The target is a bacterial SUI1 domain-containing protein: MSKGDIIYSSDGSGKNIAKKKKKASYADIVPSETTLKLRIEKKGRGGKSVTVVFELPENPEYFKKLSKSLKSLCGTGGSFKDNQIEIQGDQREKIRPHLEKLGFIVKG

The starting binder is an antibody Fv: VH: QVQLVESGGGVVRPGRSLRLSCAASGFTFSDHDMNWVRQAPGKGLEWVAYIPHVVGFTYYRDSVKGRFTISRDDSKNTLYLQMNSLRTEDTAVYYCARENRISISPRYLYDITDVWGLGTTVTVSS VL: DIVMTQSPLSLSVTPGEPASISCRSSQSLSYTGIGNYLDWYLQKPGHSPQLLIYLGSKRFSGVPDRFSGSGSGTEYTLKISRVEAEDVGVYYCMQSMRVPLTFGQGTKLEIK

Co-folded model of the target and the binder:
Amino acid sequence: MSKGDIIYSSDGSGKNIAKKKKKASYADIVPSETTLKLRIEKKGRGGKSVTVVFELPENPEYFKKLSKSLKSLCGTGGSFKDNQIEIQGDQREKIRPHLEKLGFIVKG
Amino acid sequence: QVQLVESGGGVVRPGRSLRLSCAASGFTFSDHDMNWVRQAPGKGLEWVAYIPHVVGFTYYRDSVKGRFTISRDDSKNTLYLQMNSLRTEDTAVYYCARENRISISPRYLYDITDVWGLGTTVTVSS
Amino acid sequence: DIVMTQSPLSLSVTPGEPASISCRSSQSLSYTGIGNYLDWYLQKPGHSPQLLIYLGSKRFSGVPDRFSGSGSGTEYTLKISRVEAEDVGVYYCMQSMRVPLTFGQGTKLEIK
Repeated sequence: MSKGDIIYSSDGSGKNIAKKKKKASYADIVPSETTLKLRIEKKGRGGKSVTVVFELPENPEYFKKLSKSLKSLCGTGGSFKDNQIEIQGDQREKIRPHLEKLGFIVKG
Repeated sequence: QVQLVESGGGVVRPGRSLRLSCAASGFTFSDHDMNWVRQAPGKGLEWVAYIPHVVGFTYYRDSVKGRFTISRDDSKNTLYLQMNSLRTEDTAVYYCARENRISISPRYLYDITDVWGLGTTVTVSS
Repeated sequence: DIVMTQSPLSLSVTPGEPASISCRSSQSLSYTGIGNYLDWYLQKPGHSPQLLIYLGSKRFSGVPDRFSGSGSGTEYTLKISRVEAEDVGVYYCMQSMRVPLTFGQGTKLEIK
């Protein structure tokens, strides 16, 4: 089992041809090997809830895409910054099952 | 009136390719995640691939990763499965299936697979 | 992968009598506050599958009330209170909790 032969892998990485990775060299995200954490933050004096997905592996392209997916899922605003995803409101009950369905290990 | 109709099945030798299509009608195709599910002769149901209706990620069962590609064209209300490097164990009836996202409560969502196509037969044999 | 195991694999029932099909998962399908991520399907002879029960116990639109689902955690049951001729086919449980989505082996129901 070689770690360096992603071009010939049949595990799904063949969809992402290795030669197209001219951007920053970040490791591919494998959900089943990735733990994501959830927390609620209260912002401002009004105490509005924000759901934060944090301790993300370094792969901005992947997590920007996941951020957009989660905004669509929840039907609300959000952002990706400082290698964290923020979604307006307490969205844990929508986000956790969705992330786990995709194969992630989710804590919080 | 809601309907999914698969096409593109056939008989091919191992190593060849097929492209399946699934034509959707009677609903707003672009609002729904989609799946391919297959059934080998005399066997049970086996999930193959998933595609979201918005920005997101496709998923495949391990045995088809790197060989099969799920895609969609919302302007044509059509789901596709490109099947490359076909093997005898890929022999099956292939169904496309619609997911419908429902609200259980203001805080909870659930996806059901509520519409299945008629199926198209793929036979891979020497 | 979550393994789904059905029993029995085959069932022969006199019309009007009850039937019961069990489904076990290799890990819990329960989400506290949401429900059980398990759905039941019927595939009638010569037809594509049709949804019967979702979230372990909720009947899909148009499904007769003689069908009921129950269970939690790793153990689930589909019951038919009075089997009718139109109920013939293969019943599948499916877990909807995580990819790859997985089905039980199927339970073939026949009329005696």

Binder residues carry H: or L: for the heavy or light chain and are numbered sequentially along each, while target residues have no prefix. All structures and outcomes here are computed predictions, and real binding may differ.

The site is mostly helical and has two parts. Along the first, CDR-H2 lays H:Phe57 against Tyr62, Lys65 and Leu66, H:Val55 against Lys65 and Lys68, and H:Val54 against Ser72. Along the second, CDR-H3 pairs H:Arg107 with Glu93, and both H:Glu99 and H:Asp111 with Lys101, while the light chain covers Pro97, Glu100 and the end of that helix. H:Leu109 bridges the two parts, touching Leu73 and Lys94. Each mutant is compared with the baseline, the best design up to that point.

## Mutant 1: L:Y31M

It would seem that L:Y31M leaves predicted affinity far lower. In CDR-L1, the tyrosine rests against Pro97 and Glu100 and hydrogen bonds to the glutamate. Methionine offers neither a flat ring nor a hydroxyl, which may be the trouble, but the mutant cannot be placed reliably enough to read its contacts.

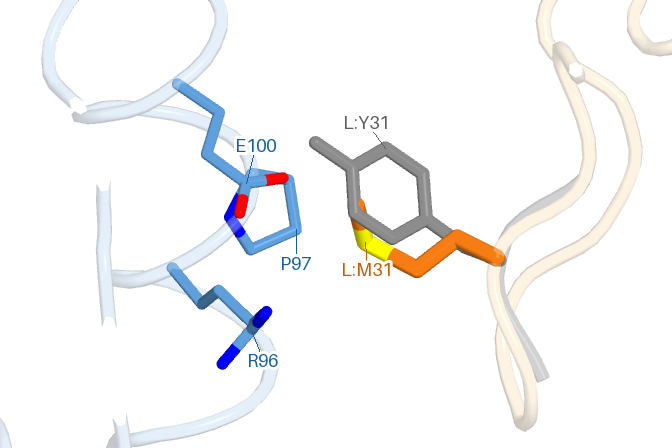
L:Y31M overlaid on the baseline pose, with the old side chain gray, the new one orange, and target residues Arg96, Pro97 and Glu100 blue. Only one of the repeated predictions is pictured each time, with dashes for its possible hydrogen bonds; the text follows the consensus of the predictions, so the two can differ.

## Mutant 2: H:F57W and L:R98W

The mutant combining H:F57W and L:R98W is predicted to perform far worse than the baseline. H:Phe57 fits against Tyr62, Lys65 and Leu66, while L:Arg98 in CDR-L3 hydrogen bonds to the backbone of Gly103 and Phe104. An indole could be too bulky in either place, but with no trustworthy pose and two substitutions, neither can be singled out.

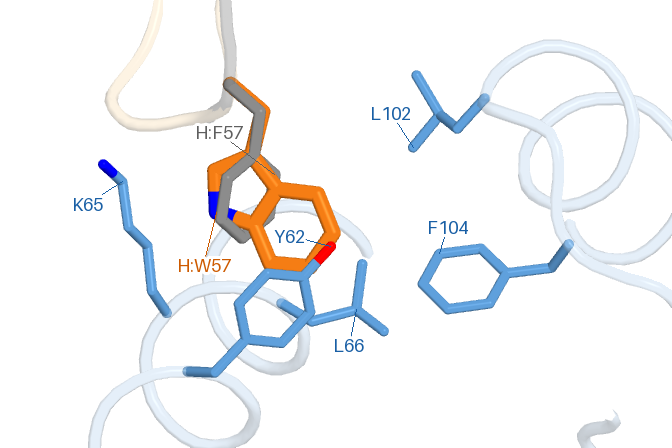
H:F57W overlaid on the baseline pose beside Tyr62, Lys65, Leu66, Leu102 and Phe104.

## Mutant 3: H:S103P and H:S105G

Together, H:S103P and H:S105G leave modelled binding essentially unchanged. Neither CDR-H3 position makes a lasting target contact, before or after. The pose shifts, so that H:Tyr108 hydrogen bonds to Glu93 and L:Ile34 meets Pro97, while L:Arg98 lets go of Gly103. These changes may simply cancel, and the serines stay.

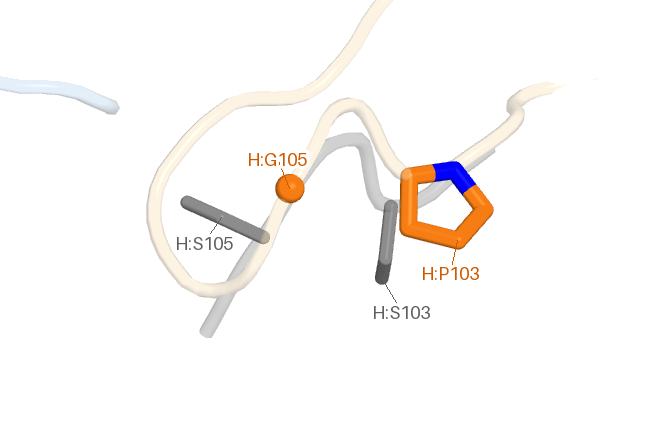
H:S103P and H:S105G, with no target residue near enough to draw.

## Mutant 4: H:D111L and L:R98Y

With H:D111L and L:R98Y, computed binding deteriorates sharply. Leucine removes a CDR-H3 carboxylate that pairs with Lys101, and tyrosine replaces the arginine that reaches the backbone of Gly103 and Phe104. Either polar loss could matter, and no dependable complex emerges to help distinguish them.

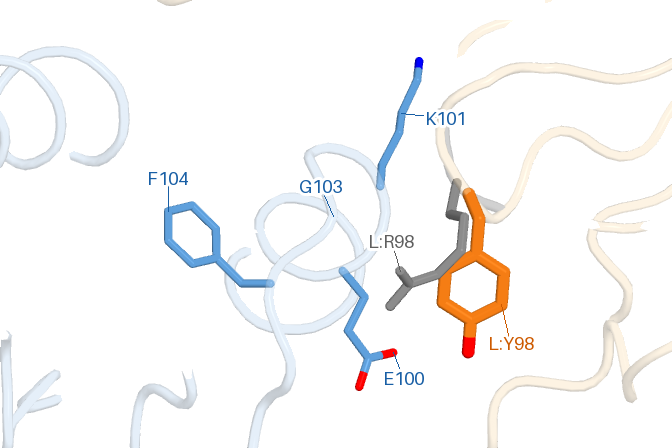
L:R98Y overlaid on the baseline pose near Glu100, Lys101, Gly103 and Phe104.

## Mutant 5: L:Y31I

The expected consequence of L:Y31I for complex formation is a large loss. Once more, removing the tyrosine from Pro97 and Glu100 leaves the Fv without a well-defined placement. Branched isoleucine fails as flexible methionine does, which suggests that hydrophobicity alone is insufficient here.

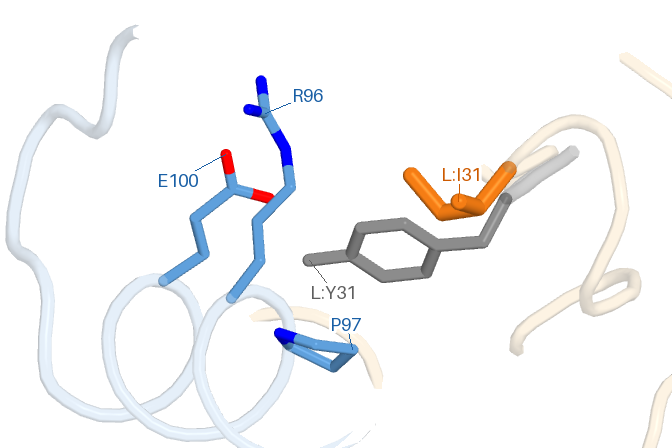
L:Y31I overlaid on the baseline pose beside Arg96, Pro97 and Glu100.

## Mutant 6: L:M97R

L:M97R yields a binder predicted to grip the target more firmly. The CDR-L3 methionine only grazes Glu100 and Lys101, whereas arginine forms a salt bridge with Glu100. As the pose adjusts, L:Ile34 settles on Pro97, H:Asp111 loses its bridge to Lys101, and L:Arg98 leaves Gly103. The new charge pair plausibly outweighs those losses, and L:M97R enters the baseline.

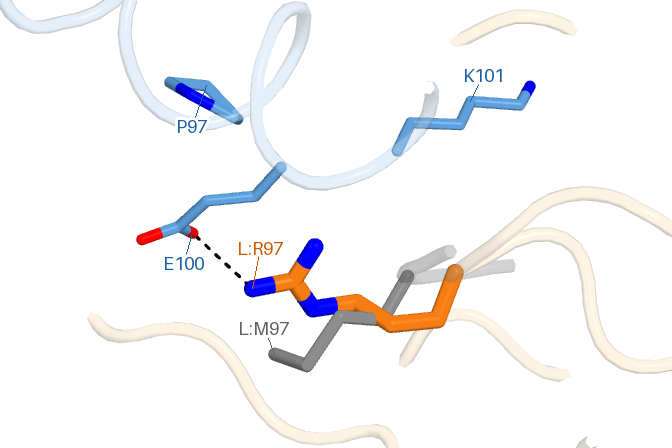
L:M97R with Pro97, Glu100 and Lys101.

## Mutant 7: H:R107Y and L:R98L

It would seem that H:R107Y with L:R98L leaves predicted affinity about where it was. The tyrosine still lies against Glu93 but cannot form the salt bridge. L:Arg98, now bonded to the Glu100 backbone, gives way to a leucine that merely brushes the target, and L:Val99 slips off Leu102. The contacts do not explain why these losses cost so little. Neither substitution is kept.

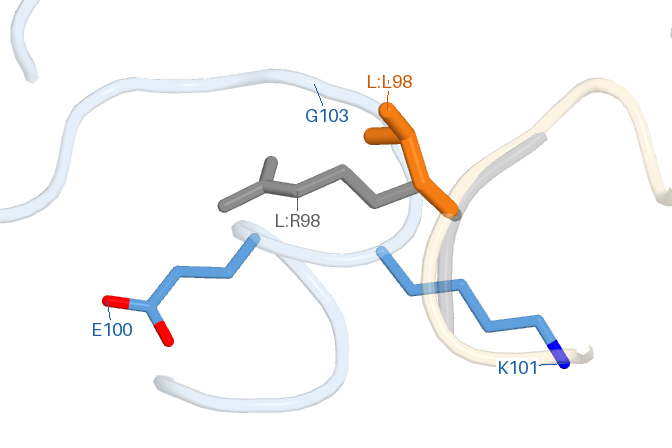
L:R98L near Glu100, Lys101 and Gly103, with the old binder overlaid on the new pose.

## Mutant 8: L:Y31E

Against the target, L:Y31E is modelled as performing far worse than the baseline. Here the tyrosine lies on Arg96 and Pro97 without its earlier hydrogen bond, so the ring is probably what counts. Glutamate might in principle pair with Arg96, but it also brings negative charge near Glu100, and no credible pose results.

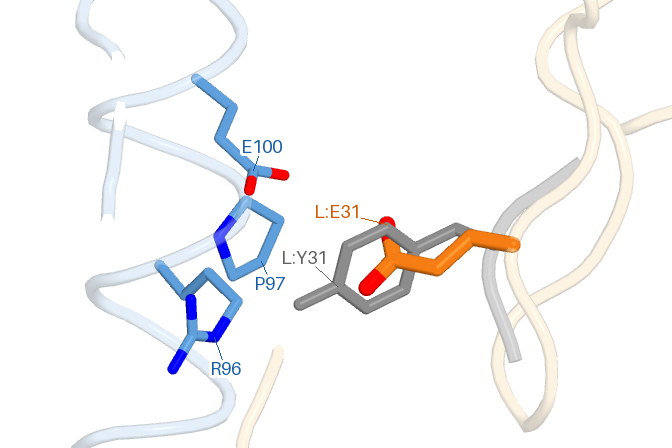
L:Y31E overlaid on the baseline pose beside Arg96, Pro97 and Glu100.

## Mutant 9: H:L109H

H:L109H weakens predicted binding. The CDR-H3 leucine touches both Leu73 and Lys94, while histidine, in a shifted pose, retains only Lys94. The more polar imidazole is presumably a poorer partner for the target's leucine.

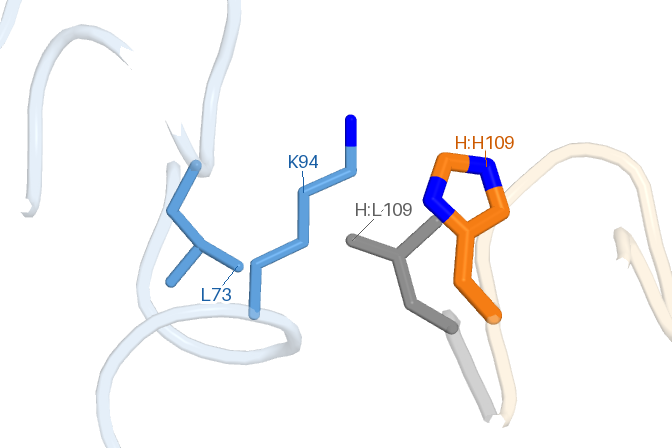
H:L109H with Leu73 and Lys94.

## Mutant 10: H:V54I and L:P100K

With H:V54I and L:P100K, computed binding improves over the baseline. Isoleucine sits on Ser72 as valine does, and neither proline nor lysine at the CDR-L3 position holds a target contact. The differences appear elsewhere as the pose shifts: H:Val55 meets Ser69, H:Tyr59 hydrogen bonds to the Leu102 backbone, and H:Glu99 pairs with Lys101, although H:Leu109 leaves Leu73. The benefit looks indirect and cannot be assigned to either substitution. Both are carried forward.

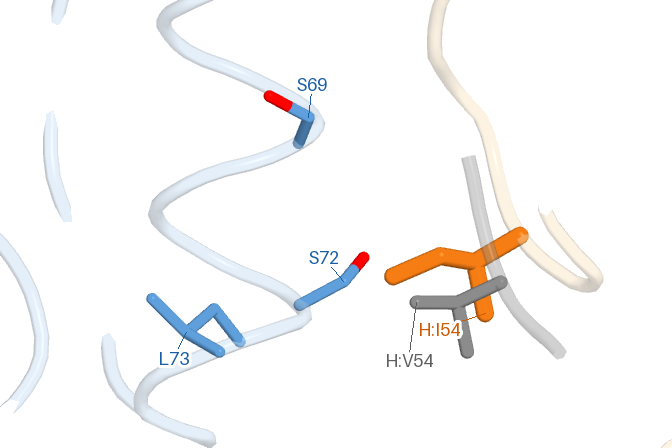
H:V54I with Ser69, Ser72 and Leu73.

## Mutant 11: H:R101A and L:V99Y

For complex formation, H:R101A with L:V99Y means a large predicted loss. Alanine removes a CDR-H3 positive charge close to Lys101, which on electrostatics alone should help. The CDR-L3 tyrosine preserves valine's main-chain hydrogen bond and packing with Lys101 but loses Leu102, and the H:Glu99 salt bridge also goes. New backbone hydrogen bonds at Ser69 and Lys101 apparently fail to compensate. Either substitution could be responsible.

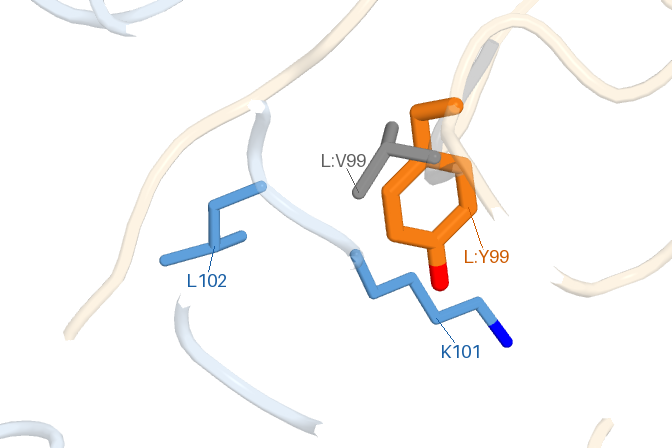
L:V99Y with Lys101 and Leu102.

## Mutant 12: H:F57K

H:F57K yields a binder expected to hold the target far less firmly. The baseline phenylalanine nestles among Ser10, Tyr62, Lys65 and Leu66. With lysine, the Fv docks differently, putting this residue against Ser32 and Glu33, with a main-chain hydrogen bond to Ser32. A positive charge is probably unwelcome on the original patch, which is largely nonpolar and bordered by Lys65.

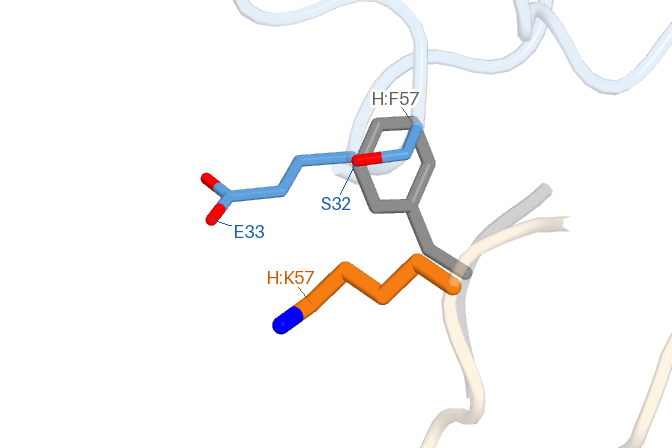
H:F57K near Ser32 and Glu33, with the old binder overlaid on the new pose.

## Mutant 13: H:Y59N

H:Y59N appears to leave modelled affinity lower. This CDR-H2 tyrosine both leans on Leu102 and hydrogen bonds to its backbone. Asparagine, likely too short to reach, makes no persistent contact, and H:Val55 also comes away from Ser69.

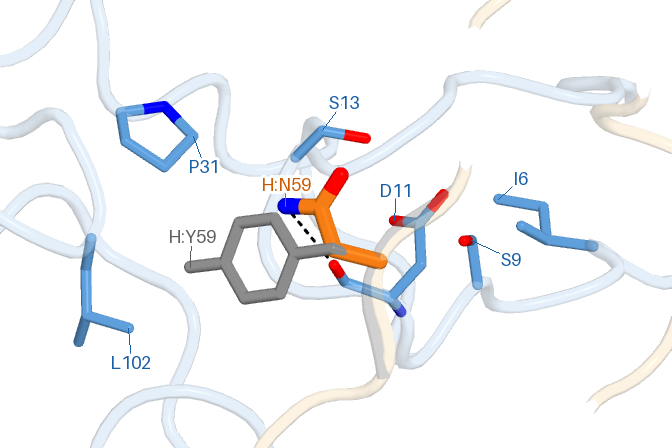
H:Y59N with surrounding target residues, including Ile6, Ser9, Pro31 and Leu102.

## Mutant 14: H:Y59V and H:E99H

The mutant carrying H:Y59V and H:E99H performs worse than the baseline in the prediction. Valine gives up the tyrosine's hold on Leu102, histidine gives up the salt bridge to Lys101, and neither finds a stable new partner. H:Arg101 no longer sits close to Lys101, but any relief of repulsion seems insufficient. The two costs cannot be separated.

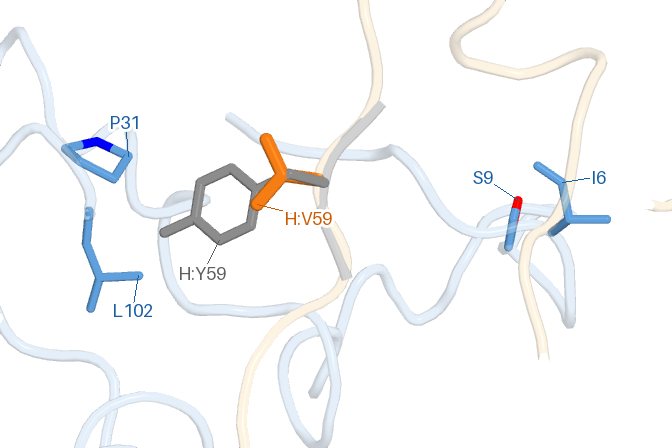
H:Y59V with Ile6, Ser9, Pro31 and Leu102.

## Mutant 15: H:F57P and H:Y59F

H:F57P with H:Y59F greatly weakens computed binding. Proline keeps only Tyr62 of the old ring's partners, while H:Phe59 still touches Leu102 but lacks the hydroxyl for its backbone. The pose shifts, adding contacts at Leu73 but pulling H:Val55 off Lys68 and Ser69 and breaking the H:Gly56 backbone bond to Lys65. Proline may well distort CDR-H2, though its effect is not isolated here.

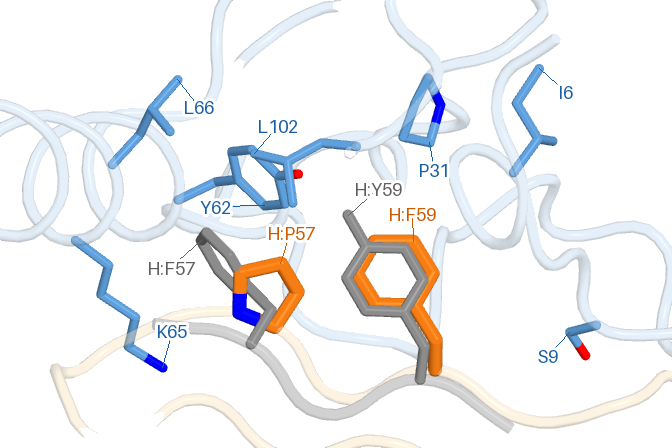
H:F57P and H:Y59F with nearby target residues, including Tyr62, Lys65, Leu66 and Leu102.

## Mutant 16: H:P52E

With H:P52E, predicted binding improves over the baseline. The CDR-H2 proline has no consistent target contact, whereas glutamate hydrogen bonds to Ser69. In the adjusted pose, H:Ile54 extends onto Lys68 and Ser69, and H:Arg101 meets Leu73. In exchange, H:Val55 leaves Ser69, H:Gly56 loses its bond to Lys65, and L:Tyr31 leaves Arg96. The new hydrogen bond and a less constrained backbone may both contribute, and the substitution is kept.

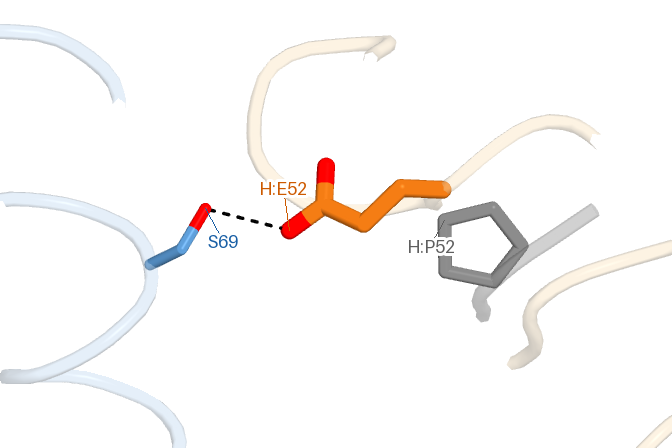
H:P52E with Ser69.

## The resulting design and the target's preferences

The best design carries H:P52E, H:V54I, L:M97R and L:P100K, and is predicted to bind far better than the start: VH: QVQLVESGGGVVRPGRSLRLSCAASGFTFSDHDMNWVRQAPGKGLEWVAYIEHIVGFTYYRDSVKGRFTISRDDSKNTLYLQMNSLRTEDTAVYYCARENRISISPRYLYDITDVWGLGTTVTVSS VL: DIVMTQSPLSLSVTPGEPASISCRSSQSLSYTGIGNYLDWYLQKPGHSPQLLIYLGSKRFSGVPDRFSGSGSGTEYTLKISRVEAEDVGVYYCMQSRRVKLTFGQGTKLEIK

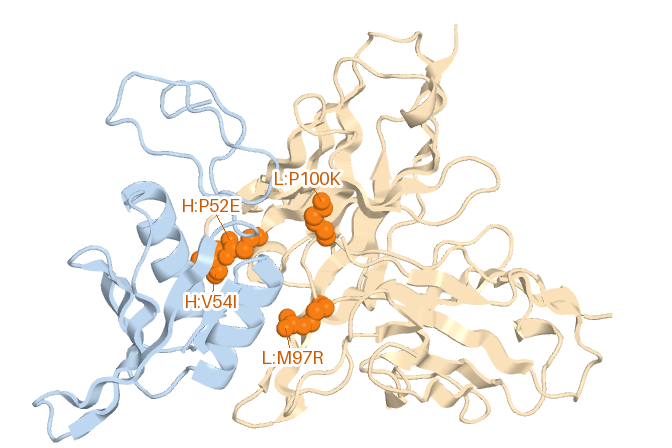
The whole final complex, with the target pale blue, the binder pale orange, and side chains that differ from the start as orange spheres.

In this confidently modelled interface, the predictions favor aromatic rings on both parts of the site. H:Phe57 covers Tyr62, Lys65 and Leu66, L:Tyr31 covers Pro97, and H:Tyr59 supplies both packing and a hydrogen bond at Leu102. Aliphatic side chains fill in around them, with H:Ile54 and H:Val55 along the stretch from Lys65 to Ser72, H:Leu109 at Leu73 and Lys94, and L:Val99 at Lys101 and Leu102.

Among polar contacts, the predictions favor L:Arg97 opposite Glu100 and an acceptor, H:Glu52, at Ser69. H:Glu99 and H:Asp111 both pair with Lys101 in the final complex and look worth keeping acidic, although neither is changed alone. There appears to be more latitude at H:Ser103, H:Ser105, H:Arg107 and L:Arg98, though both pairs that put an aromatic at the last of these fare badly.

The predictions argue most clearly against aliphatic or acidic replacements for L:Tyr31, a positive charge in place of H:Phe57, a shorter side chain for H:Tyr59, and a polar ring in place of H:Leu109.